The target is bacterial phosphopantetheine adenylyltransferase.

Target sequence: MKVVYPGMFDPPTYGHLDIIKRAIELFGEVLIFVAENSMKNPLFSAQERIDMLKEITRDIKGVSVSSFSGLLVDEIQKRGIKIVVRGLRAISDFEFEFQMALTNKKMYPELETVFLMTDESHFYLSSSVVKELAELHRYLECFVPEQVLVKLKEKFNG

Starting minibinder sequence: MSKADELAELYLEIIKKKAKNPEEAYRQFDIPIDGGEFANEKDLKKFLKLFEKFVKELKKKEKQ

Predicted complex (target, then binder):
């Protein structure tokens, strides 16, 4: 069954990769759906993020990667996809995630949202934290795959 | 009202109910943004404008 995993992925992290692998185990086929213009100033272009995601998932069967521009609910509906996967890092985020899922279901009644709890070892992994550390020239190998780490170092000269 | 405007207002209302200070507001705002709910520039800018207005109100309350 094909499901969608949407987000910025700016950059991709081990937290994202964990969710992708678990979604493949559960559903067999995952579209990683990269938002093109969801922030004023993303660190990486949409194509750079797609390329990194393709590289870190190249050995995982059932993964496809594409980008979108527009409302997530509209783009999923156009593709006939009925399941959205989201990572849930903290219980404190659940209320917003729940209300957002209900709102999207009003727009697309056949849509179901599946939450995958972030593993404890990846709880603090967010793209924002990764970017903050990179600005200080701190590159933690336990946060991002090697392929992403190389790209981060290139963006910040090293 | 467009679908994008309706979503932006609904998400802002969720933020308003939960966030007591600017830090909490920014954390909540990041959820739909990082999740890719708005992936075109026009819709994102509208949501950002609504959000920034709310953050200004929160900052005024902190001074009181």

All structures here are computed rather than measured, so every effect on binding is a prediction.

## Round 1: A4K

If you try A4K in the binder, what do you anticipate for binding?

Prediction: A large decline. The binder's A4, in helix 1, rests against target L71. With lysine there, no reliable bound arrangement emerges, perhaps because a long, charged side chain fits poorly against that leucine.

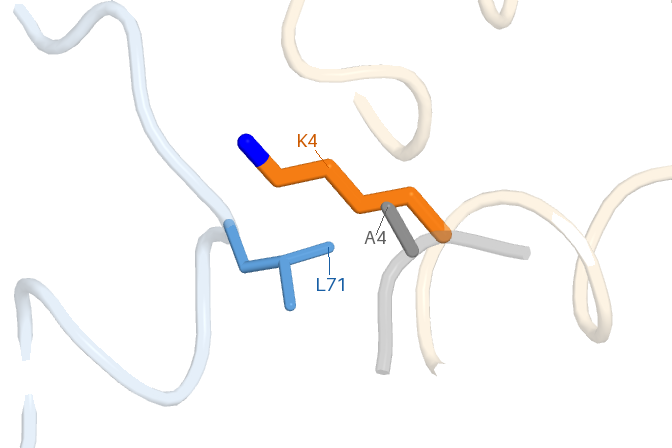
A4K beside target L71, with the old side chain gray, the new one orange and the target's residues blue. Each close-up shows one of several predicted models, with close polar atoms joined by dashes; some don't hold up in repeat predictions, and the text doesn't count them.

## Round 2: I33Y

Would I33Y disrupt binding to the target?

Prediction: No, binding looks undisturbed. In binder helix 2, I33 only grazes target M8, S38 and M39. Tyrosine settles against target M8 and K40, while binder E37 loses its salt bridge to target R86. Gain and loss may cancel, and the edit is not kept.

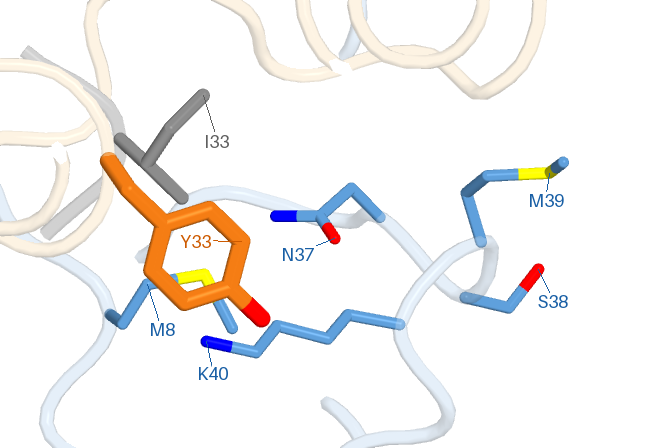
I33Y near target M8, S38, M39 and K40.

## Round 3: Y11E+I31F

Should we expect the Y11E+I31F variant to bind more strongly or more weakly than the running best?

Prediction: Far more weakly. Binder Y11 lies against target F96, M100 and T103 and hydrogen-bonds to N104, while binder I31 meets target D93, F96 and E97. The variant has no convincing placement. A charge on a greasy surface or an oversized ring could be responsible, but the pair cannot tell us which.

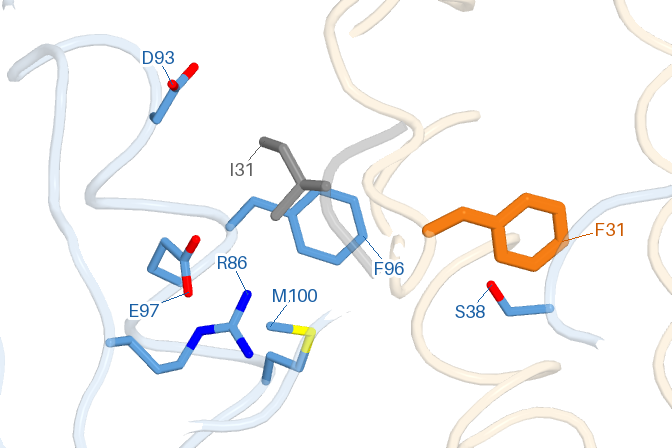
I31F overlaid on the earlier design's pose, near target D93, F96 and E97.

## Round 4: E37I

Following E37I, how does the binder compare with the running best?

Prediction: It binds worse. The binder's loop residue E37 forms a salt bridge with target R86 and a hydrogen bond with N104. Isoleucine loses both, keeping the backbone bond to target L72 and the contact with M100. It seems to surrender polar interactions and gain nothing in return.

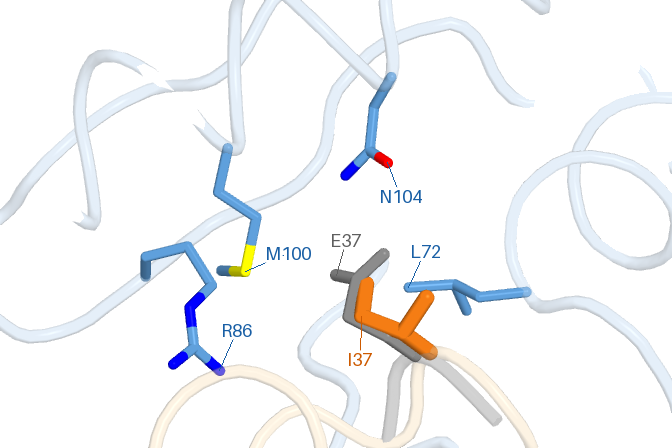
E37I among target L72, R86, M100 and N104.

## Round 5: E41Y

How would binding shift if the binder took on E41Y?

Prediction: It would likely weaken sharply. E41, in binder helix 3, merely brushes target N37, yet the tyrosine variant yields no dependable complex. So slight a contact does not explain the loss.

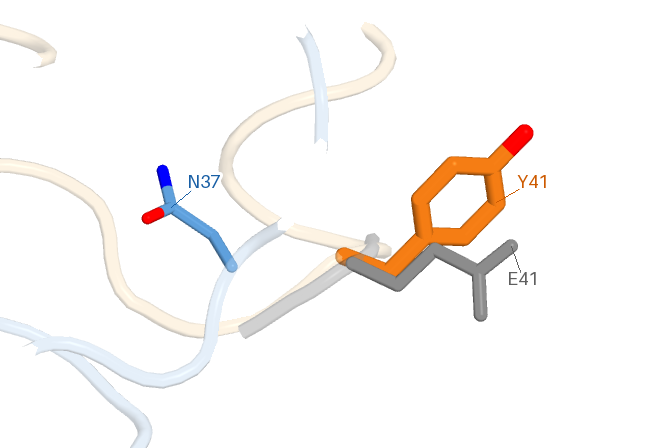
E41Y beside target N37.

## Round 6: Q28K+F38Q

What do you anticipate for binding if you try Q28K+F38Q?

Prediction: A steep decline. Binder Q28 leans on target F96, and binder F38 covers target L71. Once both change, the binder's position becomes uncertain. Adding charge beside one hydrophobic residue and removing a ring from another could each hurt, so neither takes the blame alone.

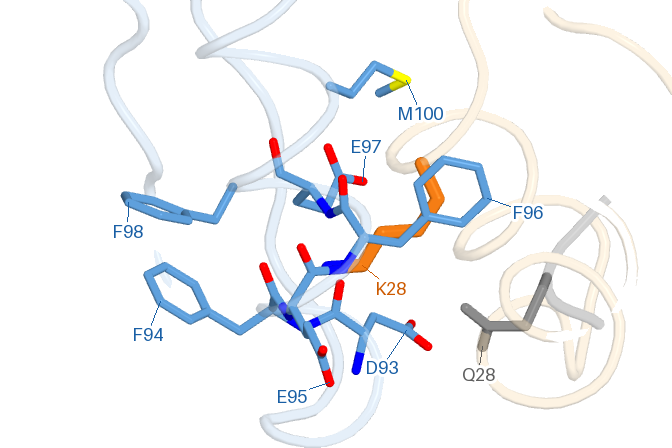
Q28K overlaid on the earlier design's pose, near target D93, F96 and M100.

## Round 7: L7P

Would L7P disrupt binding to the target?

Prediction: Yes, severely. L7, in binder helix 1, spans target L71 and M107, and no trustworthy complex appears with proline. Proline has less reach and lacks the amide hydrogen a helix needs, so it probably damages both the contact and its support.

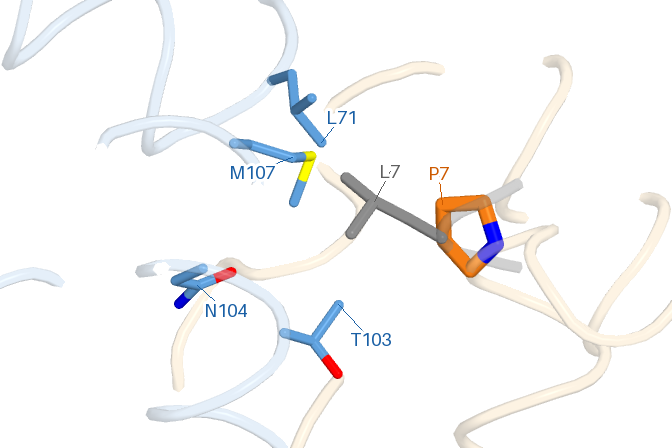
L7P near target L71, T103, N104 and M107.

## Round 8: Q28F

Is the Q28F variant predicted to be a stronger or weaker binder than the running best?

Prediction: Stronger. Both side chains reach from binder helix 2 to target F96, but an aromatic ring is plausibly the better partner for another ring. Binder K18 also gains contact with F96, and binder A39 adds a hydrogen bond from its backbone to target N37. Q28F is carried forward.

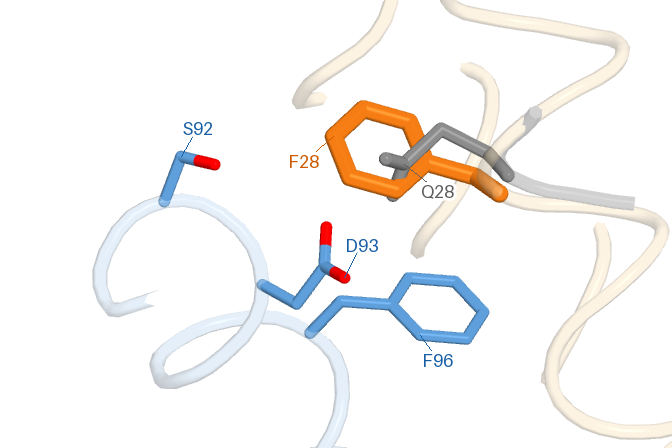
Q28F beside target S92, D93 and F96.

## Round 9: A39G+L48E

Following A39G+L48E, how does the binder compare with the running best?

Prediction: It binds better. In the binder's loop, G39 gives up alanine's packing against target A35, F68 and S69, but keeps backbone-to-backbone bonds with N37 and G70 and adds one with E36. Binder N40 gains hydrogen bonds to target S69. In helix 3, L48E removes a contact with target M39. Glycine may let the loop settle more favorably, though neither edit is tested alone. Both are kept.

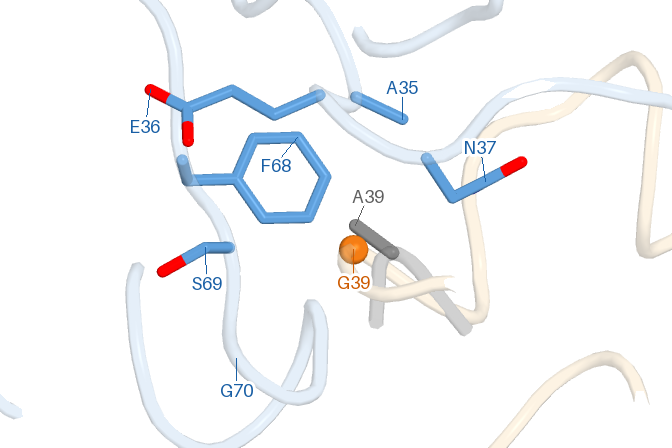
A39G among target A35, E36, N37, F68, S69 and G70.

## Round 10: F54I

How would binding shift if the binder took on F54I?

Prediction: It would likely weaken. Neither residue at this position in binder helix 3 keeps a steady hold on the target, so the contacts offer no explanation. The larger ring may support the binder's own fold.

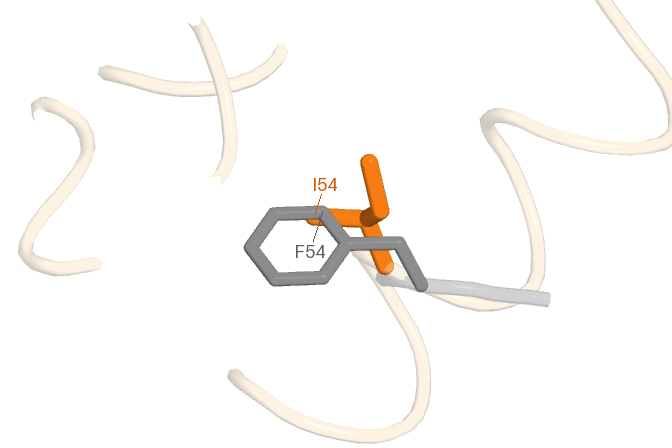
F54I, with no target residue near enough to draw.

## Round 11: I15A

If you try I15A, what outcome do you expect for binding?

Prediction: A large decline. I15, in binder helix 1, presses against target F96, which alanine scarcely reaches. Binder K18 also leaves that ring. The thinner hydrophobic cover apparently outweighs a new hydrogen bond from the backbone of binder G35 to target R86.

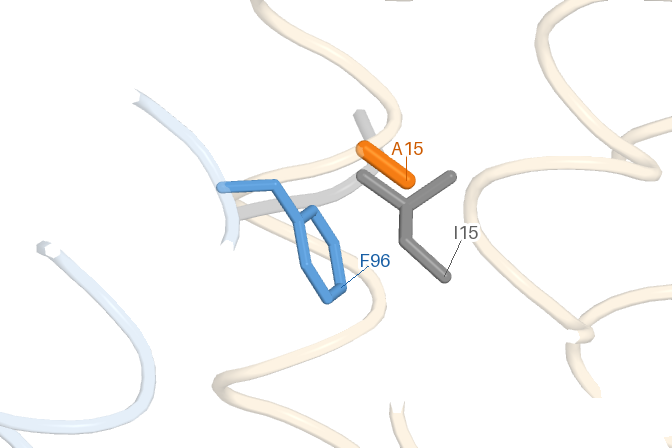
I15A beside target F96.

## Round 12: I31L

Would I31L disrupt binding?

Prediction: No, it looks about the same. In binder helix 2, leucine retains target D93 and F96 but drops E97. Binder K18 stops packing against target E95 and F96, while binder G35 gains a backbone bond to target R86. A similarly sized aliphatic side chain seems to do much the same job. The running best keeps I31.

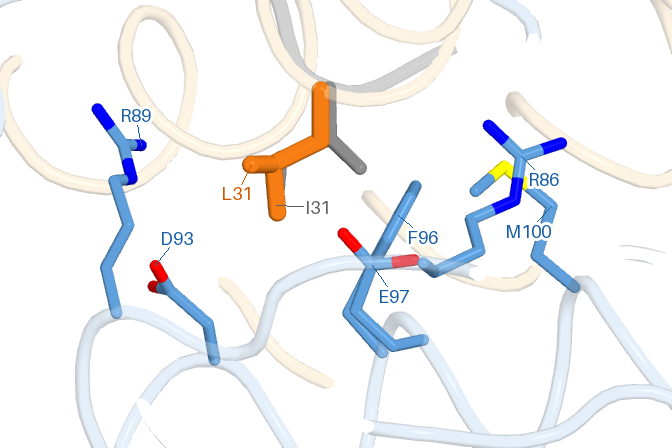
I31L near target R86, D93, F96 and E97.

## Round 13: N40I

Do you expect the N40I variant to be a stronger or weaker binder than the running best?

Prediction: Much weaker. The side chain of binder N40 hydrogen-bonds to the backbone of target S69. Isoleucine preserves the packing and the bond between backbones, but has no polar group for that extra link. This loss probably loosens the loop, despite new contacts from binder G35 to target R86 and binder E41 to target M39.

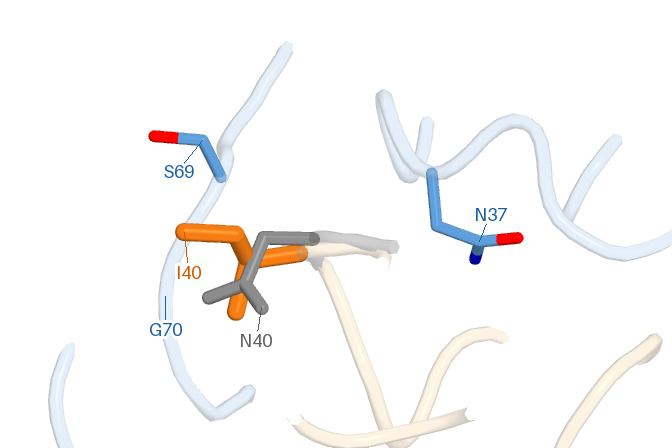
N40I beside target N37, S69 and G70.

## Round 14: E37M

After E37M, how does binding compare with that of the running best?

Prediction: The variant binds better. Methionine forgoes glutamate's links to target R86 and N104, and binder K18 slips off target F96. However, M37 keeps the contact with target M100 and the backbone bond to L72, and now packs against L72 too. Isoleucine adds no such packing in round 4, suggesting that a longer, flexible chain is what repays the lost polar bonds. E37M is carried forward.

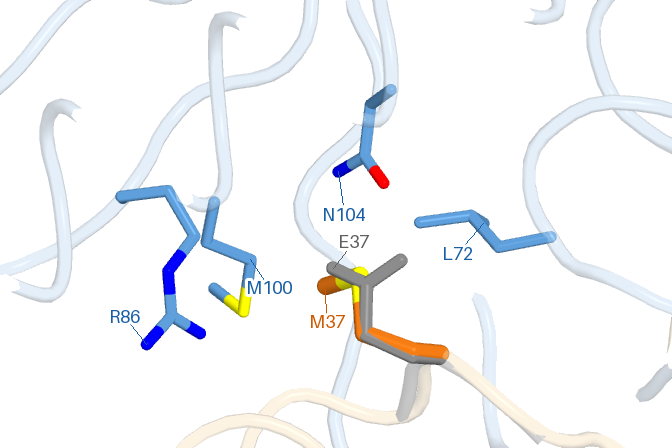
E37M among target L72, R86, M100 and N104.

## Round 15: E6M+I15Y

How would binding shift with E6M+I15Y?

Prediction: It would likely weaken greatly. In binder helix 1, position 6 still meets target M107 and position 15 still meets F96. Binder I14 and I31 gain contacts with target M100 and E97, respectively, but binder L7 loses target M107 and binder R27 loses its salt bridge to target D93. The helices may be shifting to fit the new side chains, although neither edit can be singled out.

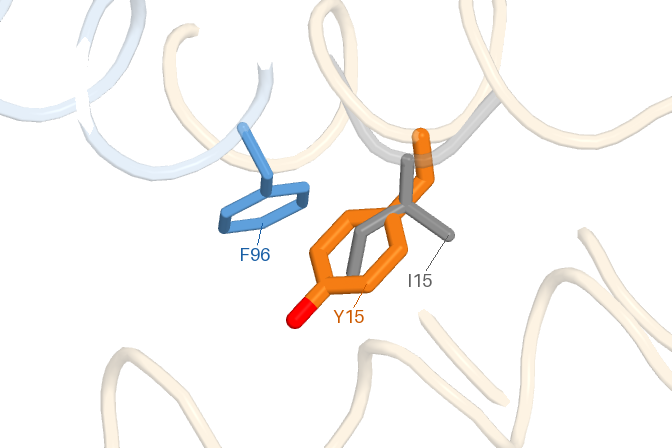
I15Y beside target F96.

## Round 16: K18L

If you try K18L, what do you anticipate for binding?

Prediction: An improvement. In the running best, K18 of binder helix 1 forms a salt bridge with target E95. Leucine instead nestles against both E95 and F96. Covering more of that ring is plausibly worth more than a charge pair competing with water. K18L is kept.

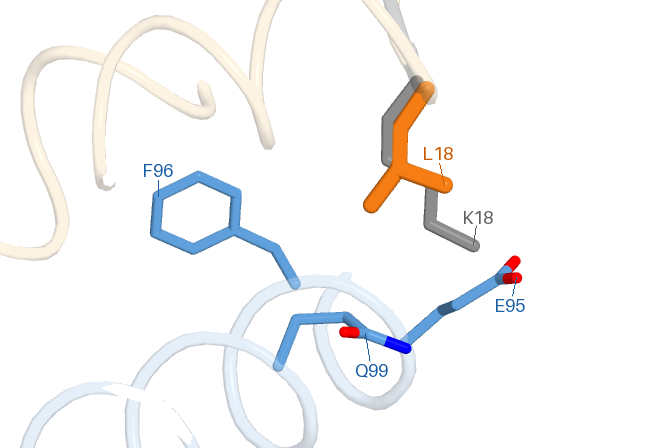
K18L near target E95, F96 and Q99.

## Round 17: G39W

Would G39W disrupt binding to the target?

Prediction: Yes, badly. Tryptophan keeps the binder loop's backbone bond to target G70 and adds packing against A35, F68 and S69. Target K40 also gains contact with binder I33 and salt bridges with binder D30 and D34. Yet binder N40 loses its side-chain bond to the backbone of target S69, as in round 13, hinting that bulk here unseats the loop.

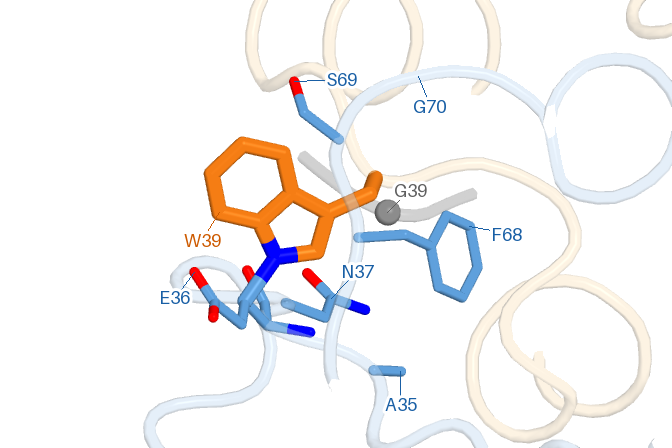
G39W among target A35, F68, S69 and G70.

## What the target favors

The best design overall carries K18L+Q28F+E37M+A39G+L48E. It is predicted to bind far better than the starting design, with a confidently modeled interface.

Final sequence: MSKADELAELYLEIIKKLAKNPEEAYRFFDIPIDGGMFGNEKDLKKFEKLFEKFVKELKKKEKQ

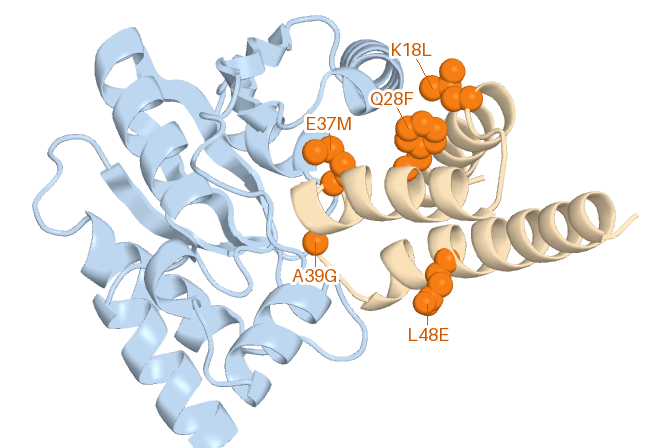
The final complex, with the target pale blue, the binder pale orange and side chains that differ from the start as orange spheres.

The predictions favor hydrophobic cover around target F96, supplied by binder I14, I15, L18, F28, I31 and P32. Size seems to matter: leucine can stand in at position 31, but alanine appears too small at 15. Nearby, binder Y11 and R27 provide polar links to target N104 and D93. Around target L71, the favored binder keeps a small A4 and hydrophobic L7 and F38.

In the binder's loop, the predictions favor flexible methionine at 37 against target L72 and M100, glycine at 39 (introduced together with L48E), and asparagine at 40 to bond with the backbone of target S69. They argue against lysine at binder position 4, proline at 7, isoleucine at 37 or 40, and tryptophan at 39, despite its added contacts. They also favor retaining binder E41 and F54, since a residue with little or no target contact can still be costly to replace.